# Mutating a minibinder against a YdhG-like protein

The target was a YdhG-like domain-containing protein from Bacteroidota.

Target sequence: MPSKKPANIDEYIADFPAETQALLEQMRATIKNAVPDAHETISYGMPAFKLNSVSIWFAAYKKHIGLYPMYGMDKFKDEMEQYRGKGTKDTLQFTYDKPLPLELIAKIVKYKMEKGQS

Starting minibinder: MKKIAEKLKIILSNIFEQLREVDEEKEEEAVKYIKKTYKGEVKKYIKLFKEKGIGTEIIARLRALPKEDNPEEIIAYLAILDDYLTKILKKYQ

Here is the predicted structure of the unmutated complex.
């Protein structure tokens, strides 16, 4: 748990255990590479990438990393299903007992940012 | 529409902050407090947006919010609403 409100993603990540830091950096790098024009920031205490009026958010929990919002993704429904929590509709959860599906995350994030540009 | 979007964005910001100010193990308690505290305001904005004839996605998420117990789904709904309100506010700059 962070002991202070983070000013940036580096500060957010720094307060987690080393194993979690590595996963958060993988998530951060994957999103940045997939949508290089997106602005990296902290929004409401959480890491966020923003392009115009479309945001991708992620946060570390005790047992998983969450990725939000993940609605309107019928194209990827079958691939995403294993990462839906208990009936979640707009949330993906990546538990720490498995590697992050970086290729899937990149495709999802790119699709969401491109679609949101109308 | 601009003033409505501005006021709701402030309410959503307050909800975000209350969820993020607590440790993960206390988020369920924070959700119960948030739902009780903001239930009336959320219903007011549902009514107001329906009267203005706007945004099916906004109405859907506002309706879902007081029924949602999962703190991460609440965060996702708030993110969707925040993006939509930001889009509205940019339109009226």
């Amino acid at each position: 748990m962070p002991s202070k409100k983070p000013a940036n993603i580096d500060e957010y990540i720094a307060d987690f255990p080393a194993e979690t830091q590595a996963l958060l950096e993988q998530m951060r790098a994957t999103i940045k590479n997939a949508v290089p024009d997106a602005h990296e920031t902290i929004s409401y205490g959480m890491p966020a990438f923003k392009l115009n009026s479309v945001s991708i958010w992620f946060a570390a929990y005790k047992k998983h990393i969450g990725l939000y919002p993940m609605y309107g993704m019928d194209k990827f429904k079958d691939e995403m299903e294993q990462y839906r929590g208990k009936g979640t509709k707009d949330t993906l959860q990546f538990t720490y007992d498995k590697p992050l599906p970086l290729e899937l995350i990149a495709k999802i994030v790119k699709y969401k940012m491109e679609k949101g540009q109308s | 529409m601009k003033k409505i979007a501005e006021k709701l964005k402030i309410i959503l910001s307050n909800i975000f902050e209350q969820l993020r100010e607590v440790d993960e193990e206390k988020e369920e308690e924070a959700v119960k407090y948030i739902k009780k505290t903001y239930k009336g305001e959320v219903k007011k904005y549902i009514k107001l947006f329906k009267e203005k004839g706007i945004g099916t996605e906004i109405i859907a998420r506002l309706r879902a919010l007081p029924k949602e117990d999962n703190p991460e789904e609440i965060i996702a709904y708030l993110a969707i609403l925040d993006d939509y309100l930001t889009k509205i506010l940019k339109k009226y700059q």

All structures and binding outcomes here were predicted by computer rather than measured.

## Step 1: E72D/E73A

In the binder's fourth helix, Glu72 hydrogen-bonded to target His64, Tyr68 and Gln93, and Glu73 to the target's Lys89–Thr91 loop. With E72D/E73A, the modelled interaction got weaker, so the starting design remained the current lead.

The shorter Asp72 kept those bonds but lost contact with target Tyr61 and Thr91, while Ala73 only rested against target Thr88. Either loss could have been responsible.

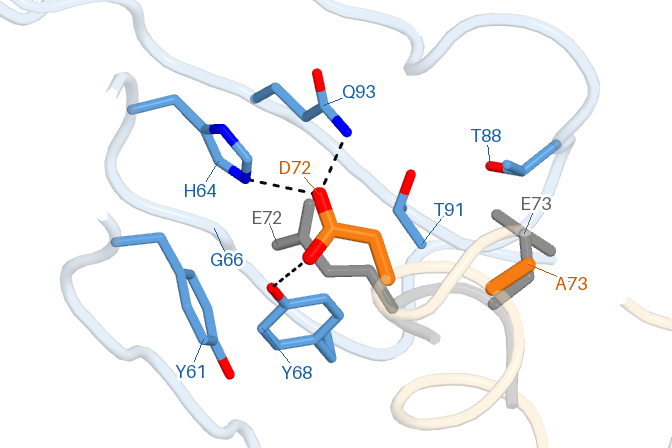
E72D/E73A, with old side chains gray, new ones orange, and target residues including His64, Tyr68, Thr88 and Gln93 blue. Throughout, dashed lines are the polar contacts of just the one model drawn; a bond that most other predictions lack is treated as absent in the text.

## Step 2: N70D/A79L

Binder Asn70, in a loop, grazed target Thr88, and Ala79, in the fourth helix, lay against target Trp57 and Pro69. N70D/A79L strengthened the modelled interaction and became the current lead.

Leu79 reached target Tyr44, Met46, Trp57 and Tyr68, while Asp70 stayed peripheral. Better filling of this hydrophobic patch was the likely reason, although neither mutation was tested alone.

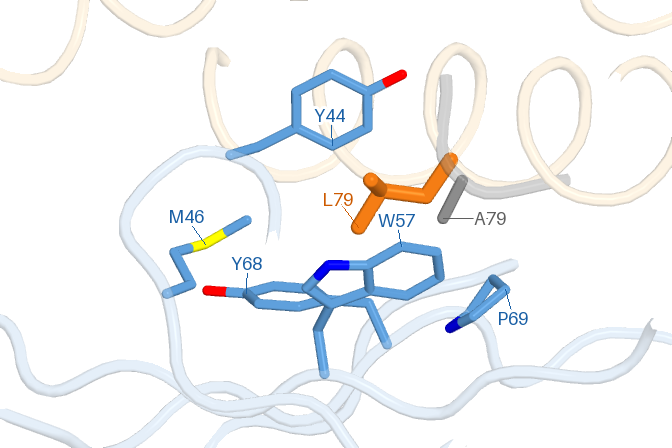
A79L among target Tyr44, Met46, Trp57, Tyr68 and Pro69.

## Step 3: I75R

Ile75, in the binder's fourth helix, only brushed target Met46 and Tyr61. The modelled interaction grew stronger with I75R, which was carried forward.

Arg75 touched the same residues just as lightly, while binder Glu25 gained a salt bridge to target Lys62. A long, polar side chain may have suited this edge, but the local contacts did not explain the gain.

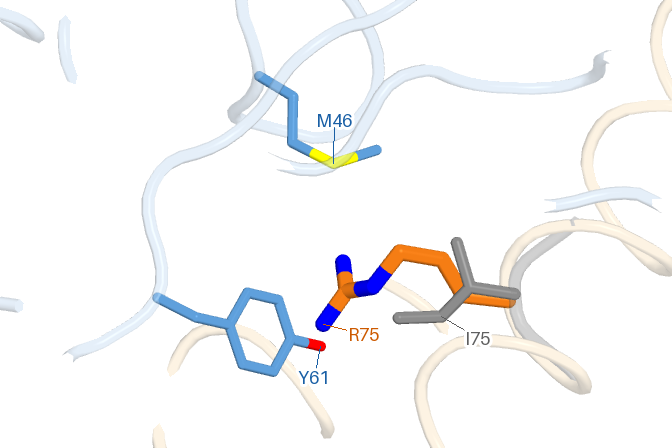
I75R beside target Met46 and Tyr61.

## Step 4: F16Y

F16Y added a hydroxyl to binder Phe16, which sat in the first helix against target Tyr44 and Met46. The modelled interaction became far weaker, and the mutation was dropped.

Tyr16 hydrogen-bonded to the Tyr44 backbone but lost Met46, and binder Leu12 lost Tyr44. Accommodating the hydroxyl probably cost more in nonpolar packing than the bond returned.

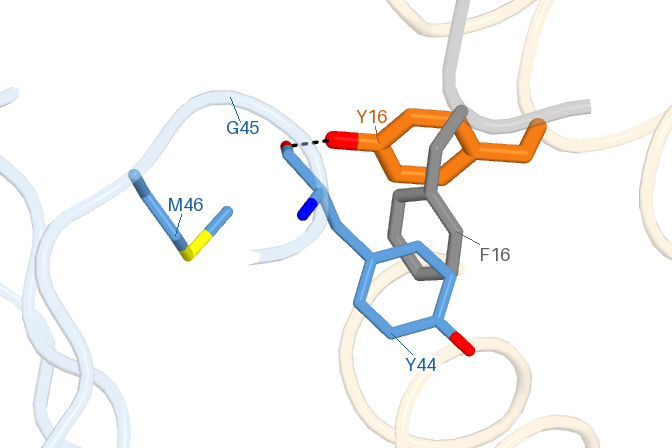
F16Y beside target Tyr44, Gly45 and Met46.

## Step 5: F16Y/K90S

The same change to Phe16 was paired with shortening binder Lys90, which skimmed target Asn52 and Ser53 from the fourth helix. The result was a far weaker modelled interaction than the current lead's.

Ser90 made no lasting contact, and Tyr16 again traded target Met46 for a backbone bond. Given its effect alone, tyrosine probably accounted for much of the loss.

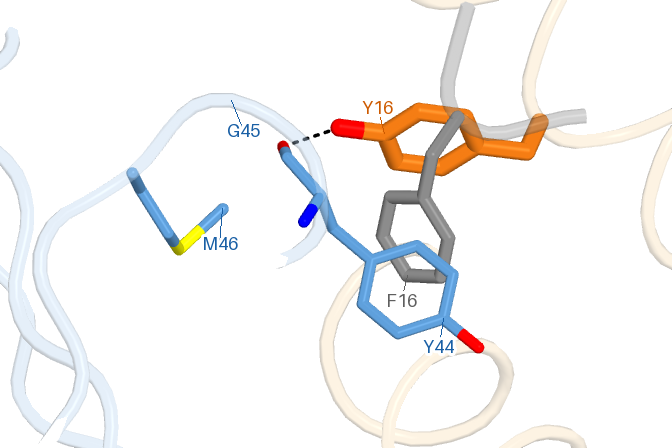
F16Y in the double mutant, with target Tyr44, Gly45 and Met46.

## Step 6: E57L/R75N

Binder Glu57, in the third helix, lightly touched target Tyr71, as Arg75 did target Met46 and Tyr61. E57L/R75N weakened the modelled interaction sharply and was discarded.

Leu57 had no stable partner, Asn75 only grazed Tyr61, and binder Glu24 lost its Tyr61 contact and its bond to the target's Lys62 backbone. These peripheral positions may have helped seat other parts of the binder.

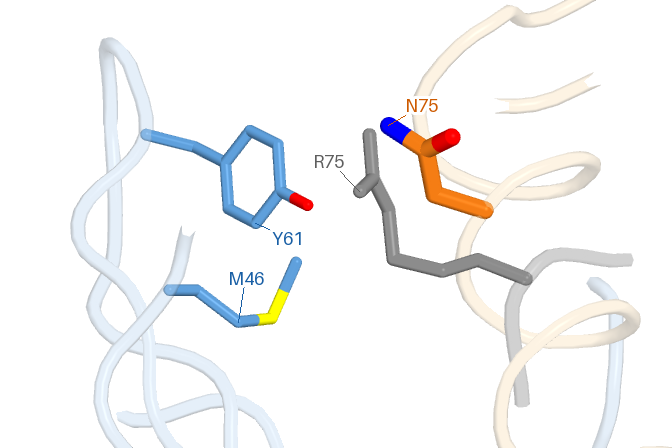
R75N near target Met46 and Tyr61.

## Step 7: F16M

F16M replaced the binder ring lying against target Tyr44 and Met46 with a flexible, sulfur-containing chain. The modelled interaction was essentially unchanged, and the current lead kept phenylalanine.

Met16 preserved both contacts, suggesting that nonpolar bulk mattered more here than aromaticity.

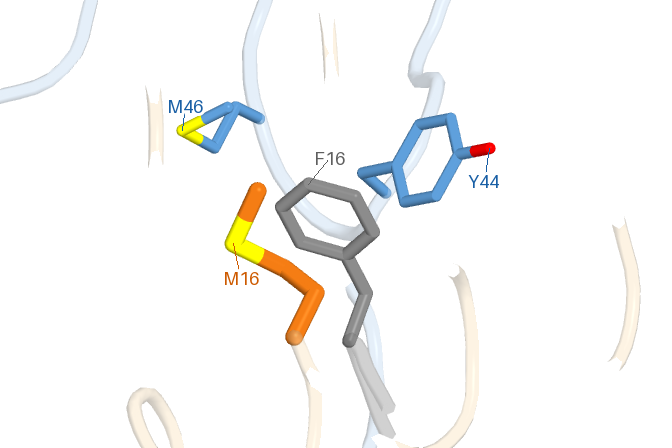
F16M against target Tyr44 and Met46.

## Step 8: I80N

From the binder's fourth helix, Ile80 contacted target Pro69, Tyr71 and Asp90. I80N left the modelled interaction weaker and was not kept.

Asn80 formed a hydrogen bond to Asp90 but gave up Pro69. An amide must shed water to enter an interface, and it probably suited the proline and tyrosine rings less well than isoleucine did.

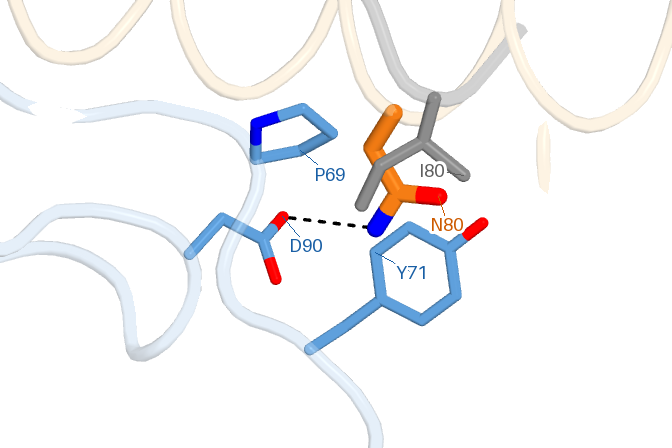
I80N with target Pro69, Tyr71 and Asp90.

## Step 9: L12A/Y84F

Binder Leu12, in the first helix, leaned on target Tyr44, whereas Tyr84, in the fourth, had no persistent target contact. L12A/Y84F gave a stronger modelled interaction, and both mutations entered the current lead.

Ala12 still touched Tyr44, and Phe84 remained off the interface. The contacts revealed neither the reason for the gain nor which mutation supplied it.

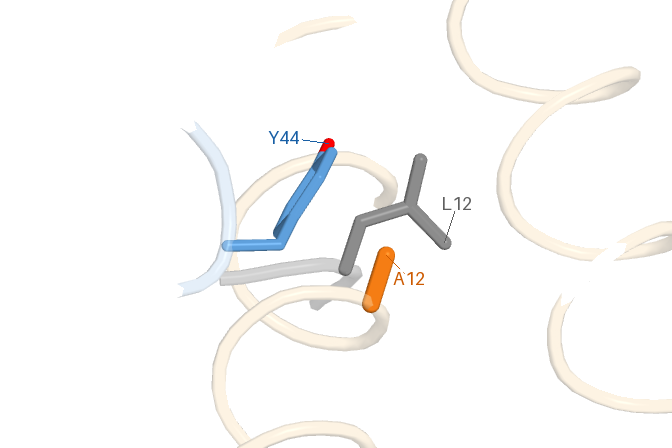
L12A next to target Tyr44.

## Step 10: D23E/I80S

D23E/I80S changed binder Asp23, a loop residue without a regular target partner, and Ile80, which met target Pro69, Tyr71 and Asp90. The modelled interaction got far weaker, so the current lead stood.

Glu23 remained unengaged. Like asparagine, Ser80 bonded to Asp90 and lost Pro69, again suggesting that a polar bond was a poor substitute for packing here.

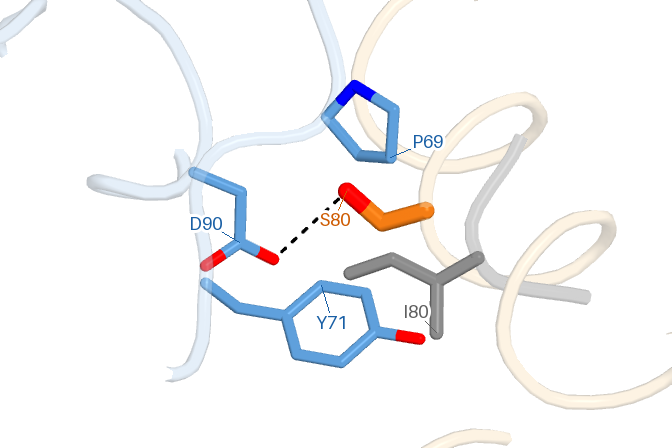
I80S with target Pro69, Tyr71 and Asp90.

## Step 11: E24D/D83N

Binder Glu24, in the second helix, lay against target Tyr61 and Lys62, bonding to the latter's backbone. Asp83, in the fourth, loosely touched the target around Ser55. E24D/D83N weakened the modelled interaction and was set aside.

Asn83 bonded to the Ser55 backbone and packed against target Trp57, but Asp24 no longer reached Tyr61. Binder Arg20 and Glu73 also lost bonds to the target backbone, and together these losses may have outweighed the gains.

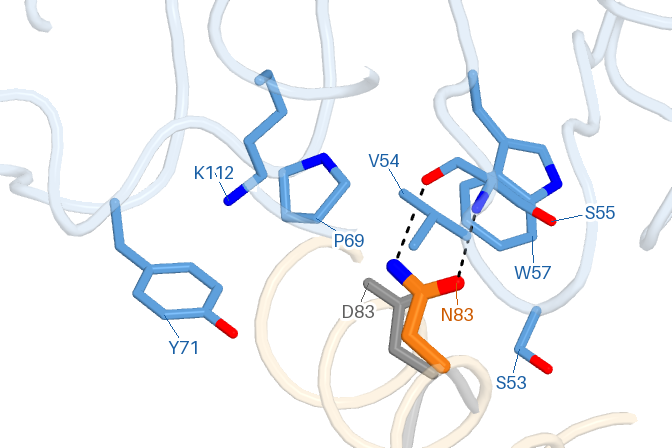
D83N near target Ser53, Ser55, Trp57 and Lys112.

## Step 12: E72W/K90E

Binder Glu72 touched target Tyr61 and hydrogen-bonded to His64 and Tyr68, while Lys90 sat loosely by target Asn52 and Ser53. After E72W/K90E, the modelled interaction was far weaker, and neither mutation was retained.

Trp72 lay against target Met46 and Tyr61 without the old bonds, and Glu90 made no consistent contact. The bulky indole was probably unable to replace a carboxylate in this polar site.

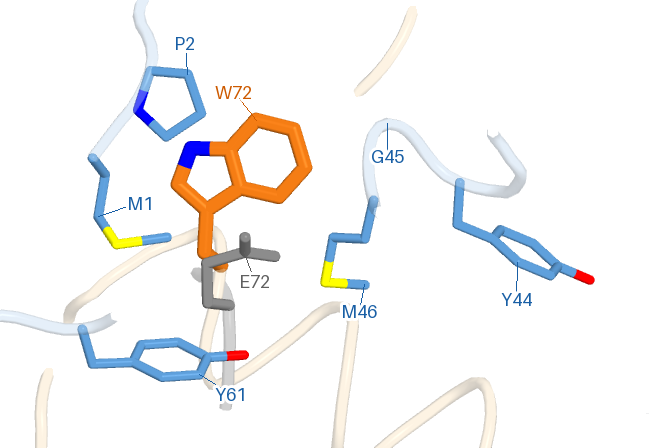
E72W near target Met46 and Tyr61, with the old binder laid onto the new pose.

## Step 13: R61N/I80L

Arg61, in the binder's third helix, formed a salt bridge with target Asp90, which binder Ile80 touched along with Pro69 and Tyr71. R61N/I80L greatly weakened the modelled interaction and was rejected.

Asn61 lost contact with the target, and Leu80 kept only Pro69 and Tyr71. Losing the charge pair was a plausible cause, though leucine's different branching may have contributed.

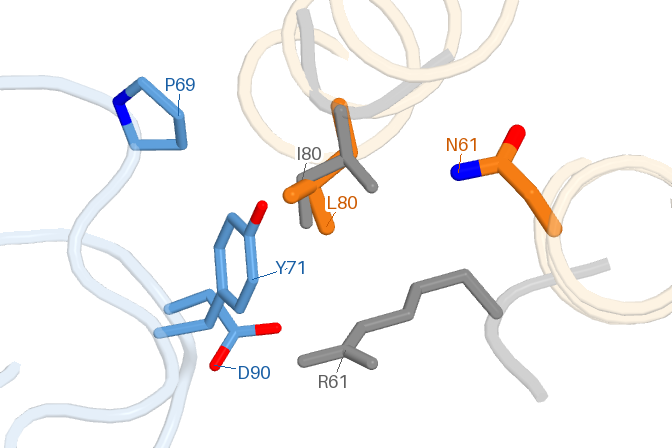
R61N/I80L around target Pro69, Tyr71 and Asp90.

## Step 14: E73L

Binder Glu73 lay along target Thr88 and bonded to the backbone of Lys89 and Asp90, close to Asp90's own negative charge. E73L made the modelled interaction far weaker, so glutamate stayed.

Leu73 touched only target Gly87. Its side chain could not accept hydrogen bonds, which were apparently worth more than relief from charge repulsion.

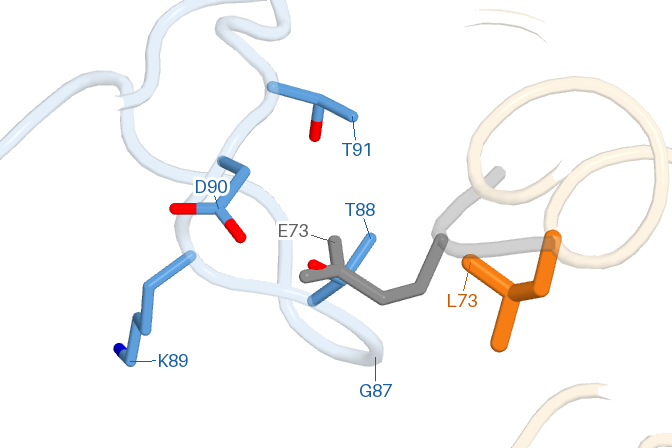
E73L beside the target loop from Gly87 to Thr91.

## Step 15: E24D/E72D

This step shortened two binder acids: Glu24, against target Tyr61 and Lys62, and Glu72, against target Tyr61, His64 and Tyr68. The modelled interaction came out weaker, leaving the current lead in place.

Asp72 bonded to target His64, Tyr68 and Gln93, but neither aspartate reached Tyr61, and Asp24 lacked the Lys62 backbone bond. With charge unchanged, side-chain length probably mattered.

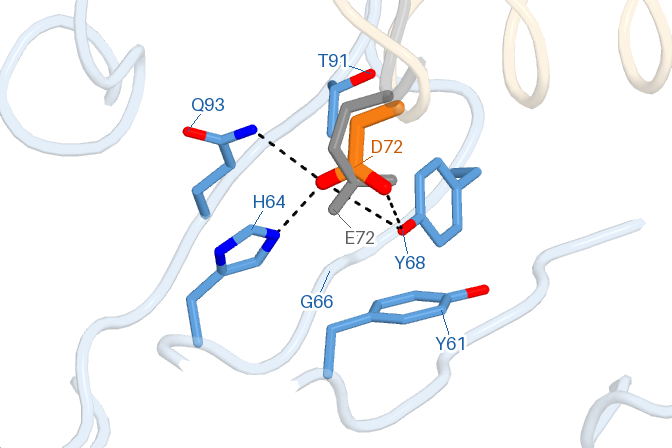
E72D among target Tyr61, His64, Tyr68, Thr91 and Gln93.

## Step 16: L79Y/D82L

Binder Leu79 occupied the target's hydrophobic patch, and Asp82, one turn along, hydrogen-bonded to target Tyr44 and touched Trp57. With L79Y/D82L, the modelled interaction became far weaker, and the pair was dropped.

The binder adopted a different pose, with Tyr79 touching only Tyr44 and Leu82 disengaged. Extra bulk, the missing bond or both may have displaced it.

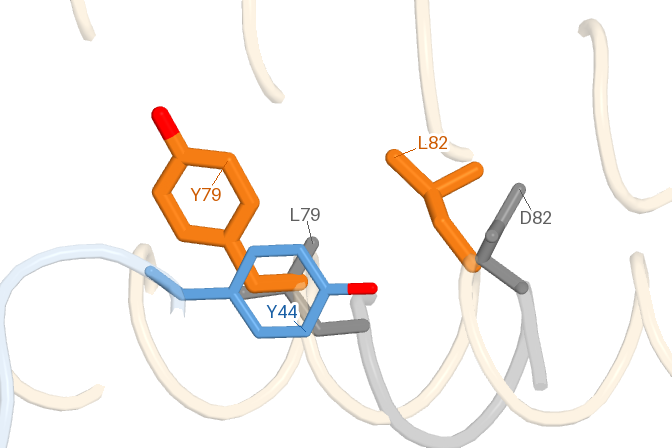
L79Y/D82L near target Tyr44, with the old binder laid onto the new pose.

## Step 17: A76S/L79Y

Here tyrosine replaced Leu79 in the patch while serine replaced binder Ala76, a fourth-helix neighbour of target Asp90. A far weaker modelled interaction followed, and the current lead was retained.

Tyr79 kept all of leucine's partners, and Ser76 bonded to target Thr91 and the Asp90 backbone. However, binder Phe16 lost target Met46, and binder Asp82 lost target Trp57. The larger side chains may have crowded the surrounding interface.

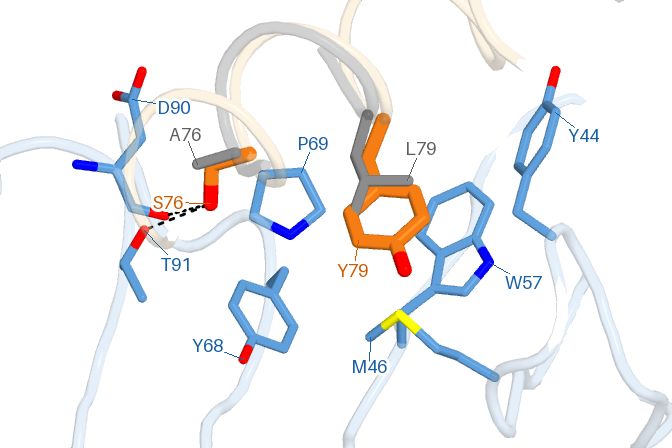
A76S/L79Y with target Tyr44, Met46, Trp57, Asp90 and Thr91.

## Step 18: R20L

Arg20, in the binder's first helix, bonded to the target's Tyr44 backbone while lying near the positive charge of target Lys5. R20L weakened the modelled interaction greatly and was not adopted.

Leu20 only grazed Tyr44, and binder Ala12 and Ser13 lost contact with it. Arginine's bond probably helped hold this helix against the target despite the nearby like charge.

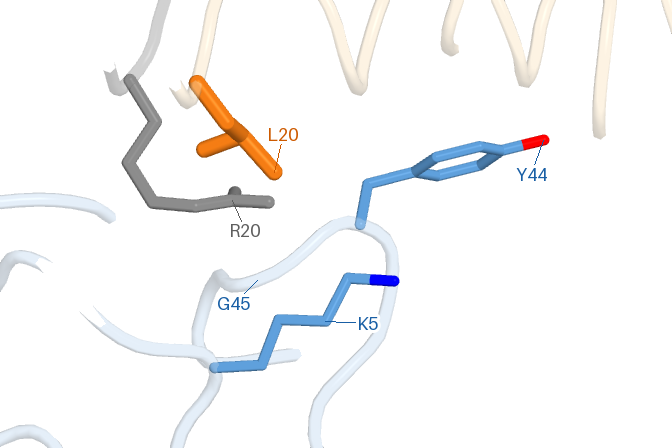
R20L near target Lys5, Tyr44 and Gly45.

## The resulting design and what the predictions favor

The best design came from step 9 and carried L12A/N70D/I75R/A79L/Y84F. Its modelled interaction was far stronger than the starting design's, and its interface was predicted with confidence.

Final sequence: MKKIAEKLKIIASNIFEQLREVDEEKEEEAVKYIKKTYKGEVKKYIKLFKEKGIGTEIIARLRALPKEDDPEEIRAYLLILDDFLTKILKKYQ

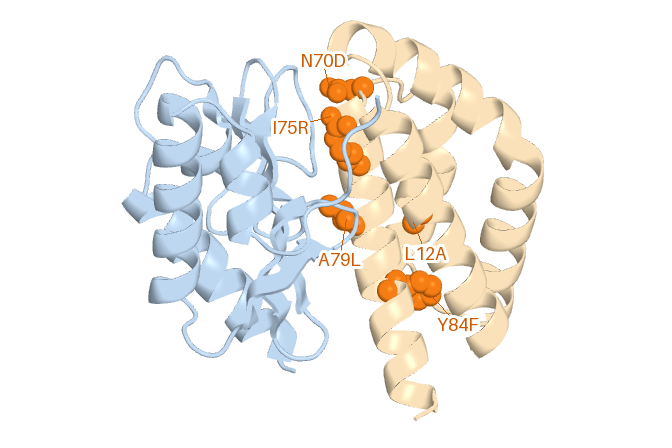
The whole final complex, with the target pale blue, the binder pale orange, and side chains that differ from the start as orange spheres.

The predictions favored a nonpolar centre on the binder: leucine at 79 for the target patch around Tyr44, Met46 and Trp57, isoleucine at 80 for target Pro69 and Tyr71, and phenylalanine or methionine at 16.

Around it, they favored long, charged binder side chains. Glu72 served target His64 and Tyr68, Glu73 the Lys89–Asp90 backbone, and Glu24 Tyr61 and Lys62. Binder Arg20 held the target's Tyr44 backbone, Arg61 paired with target Asp90, and Arg75 bonded to target Tyr61 in the final model. The shorter binder Asp82 also bonded to Tyr44. Support for positions 24, 61, 72, 79 and 82 came only from paired mutations.

The predictions disfavored designs with tyrosine at binder position 16 or 79, small polar residues at 80, shortened acids at 24 and 72, or hydrophobic replacements for the hydrogen-bonding residues, even those sitting beside a like charge.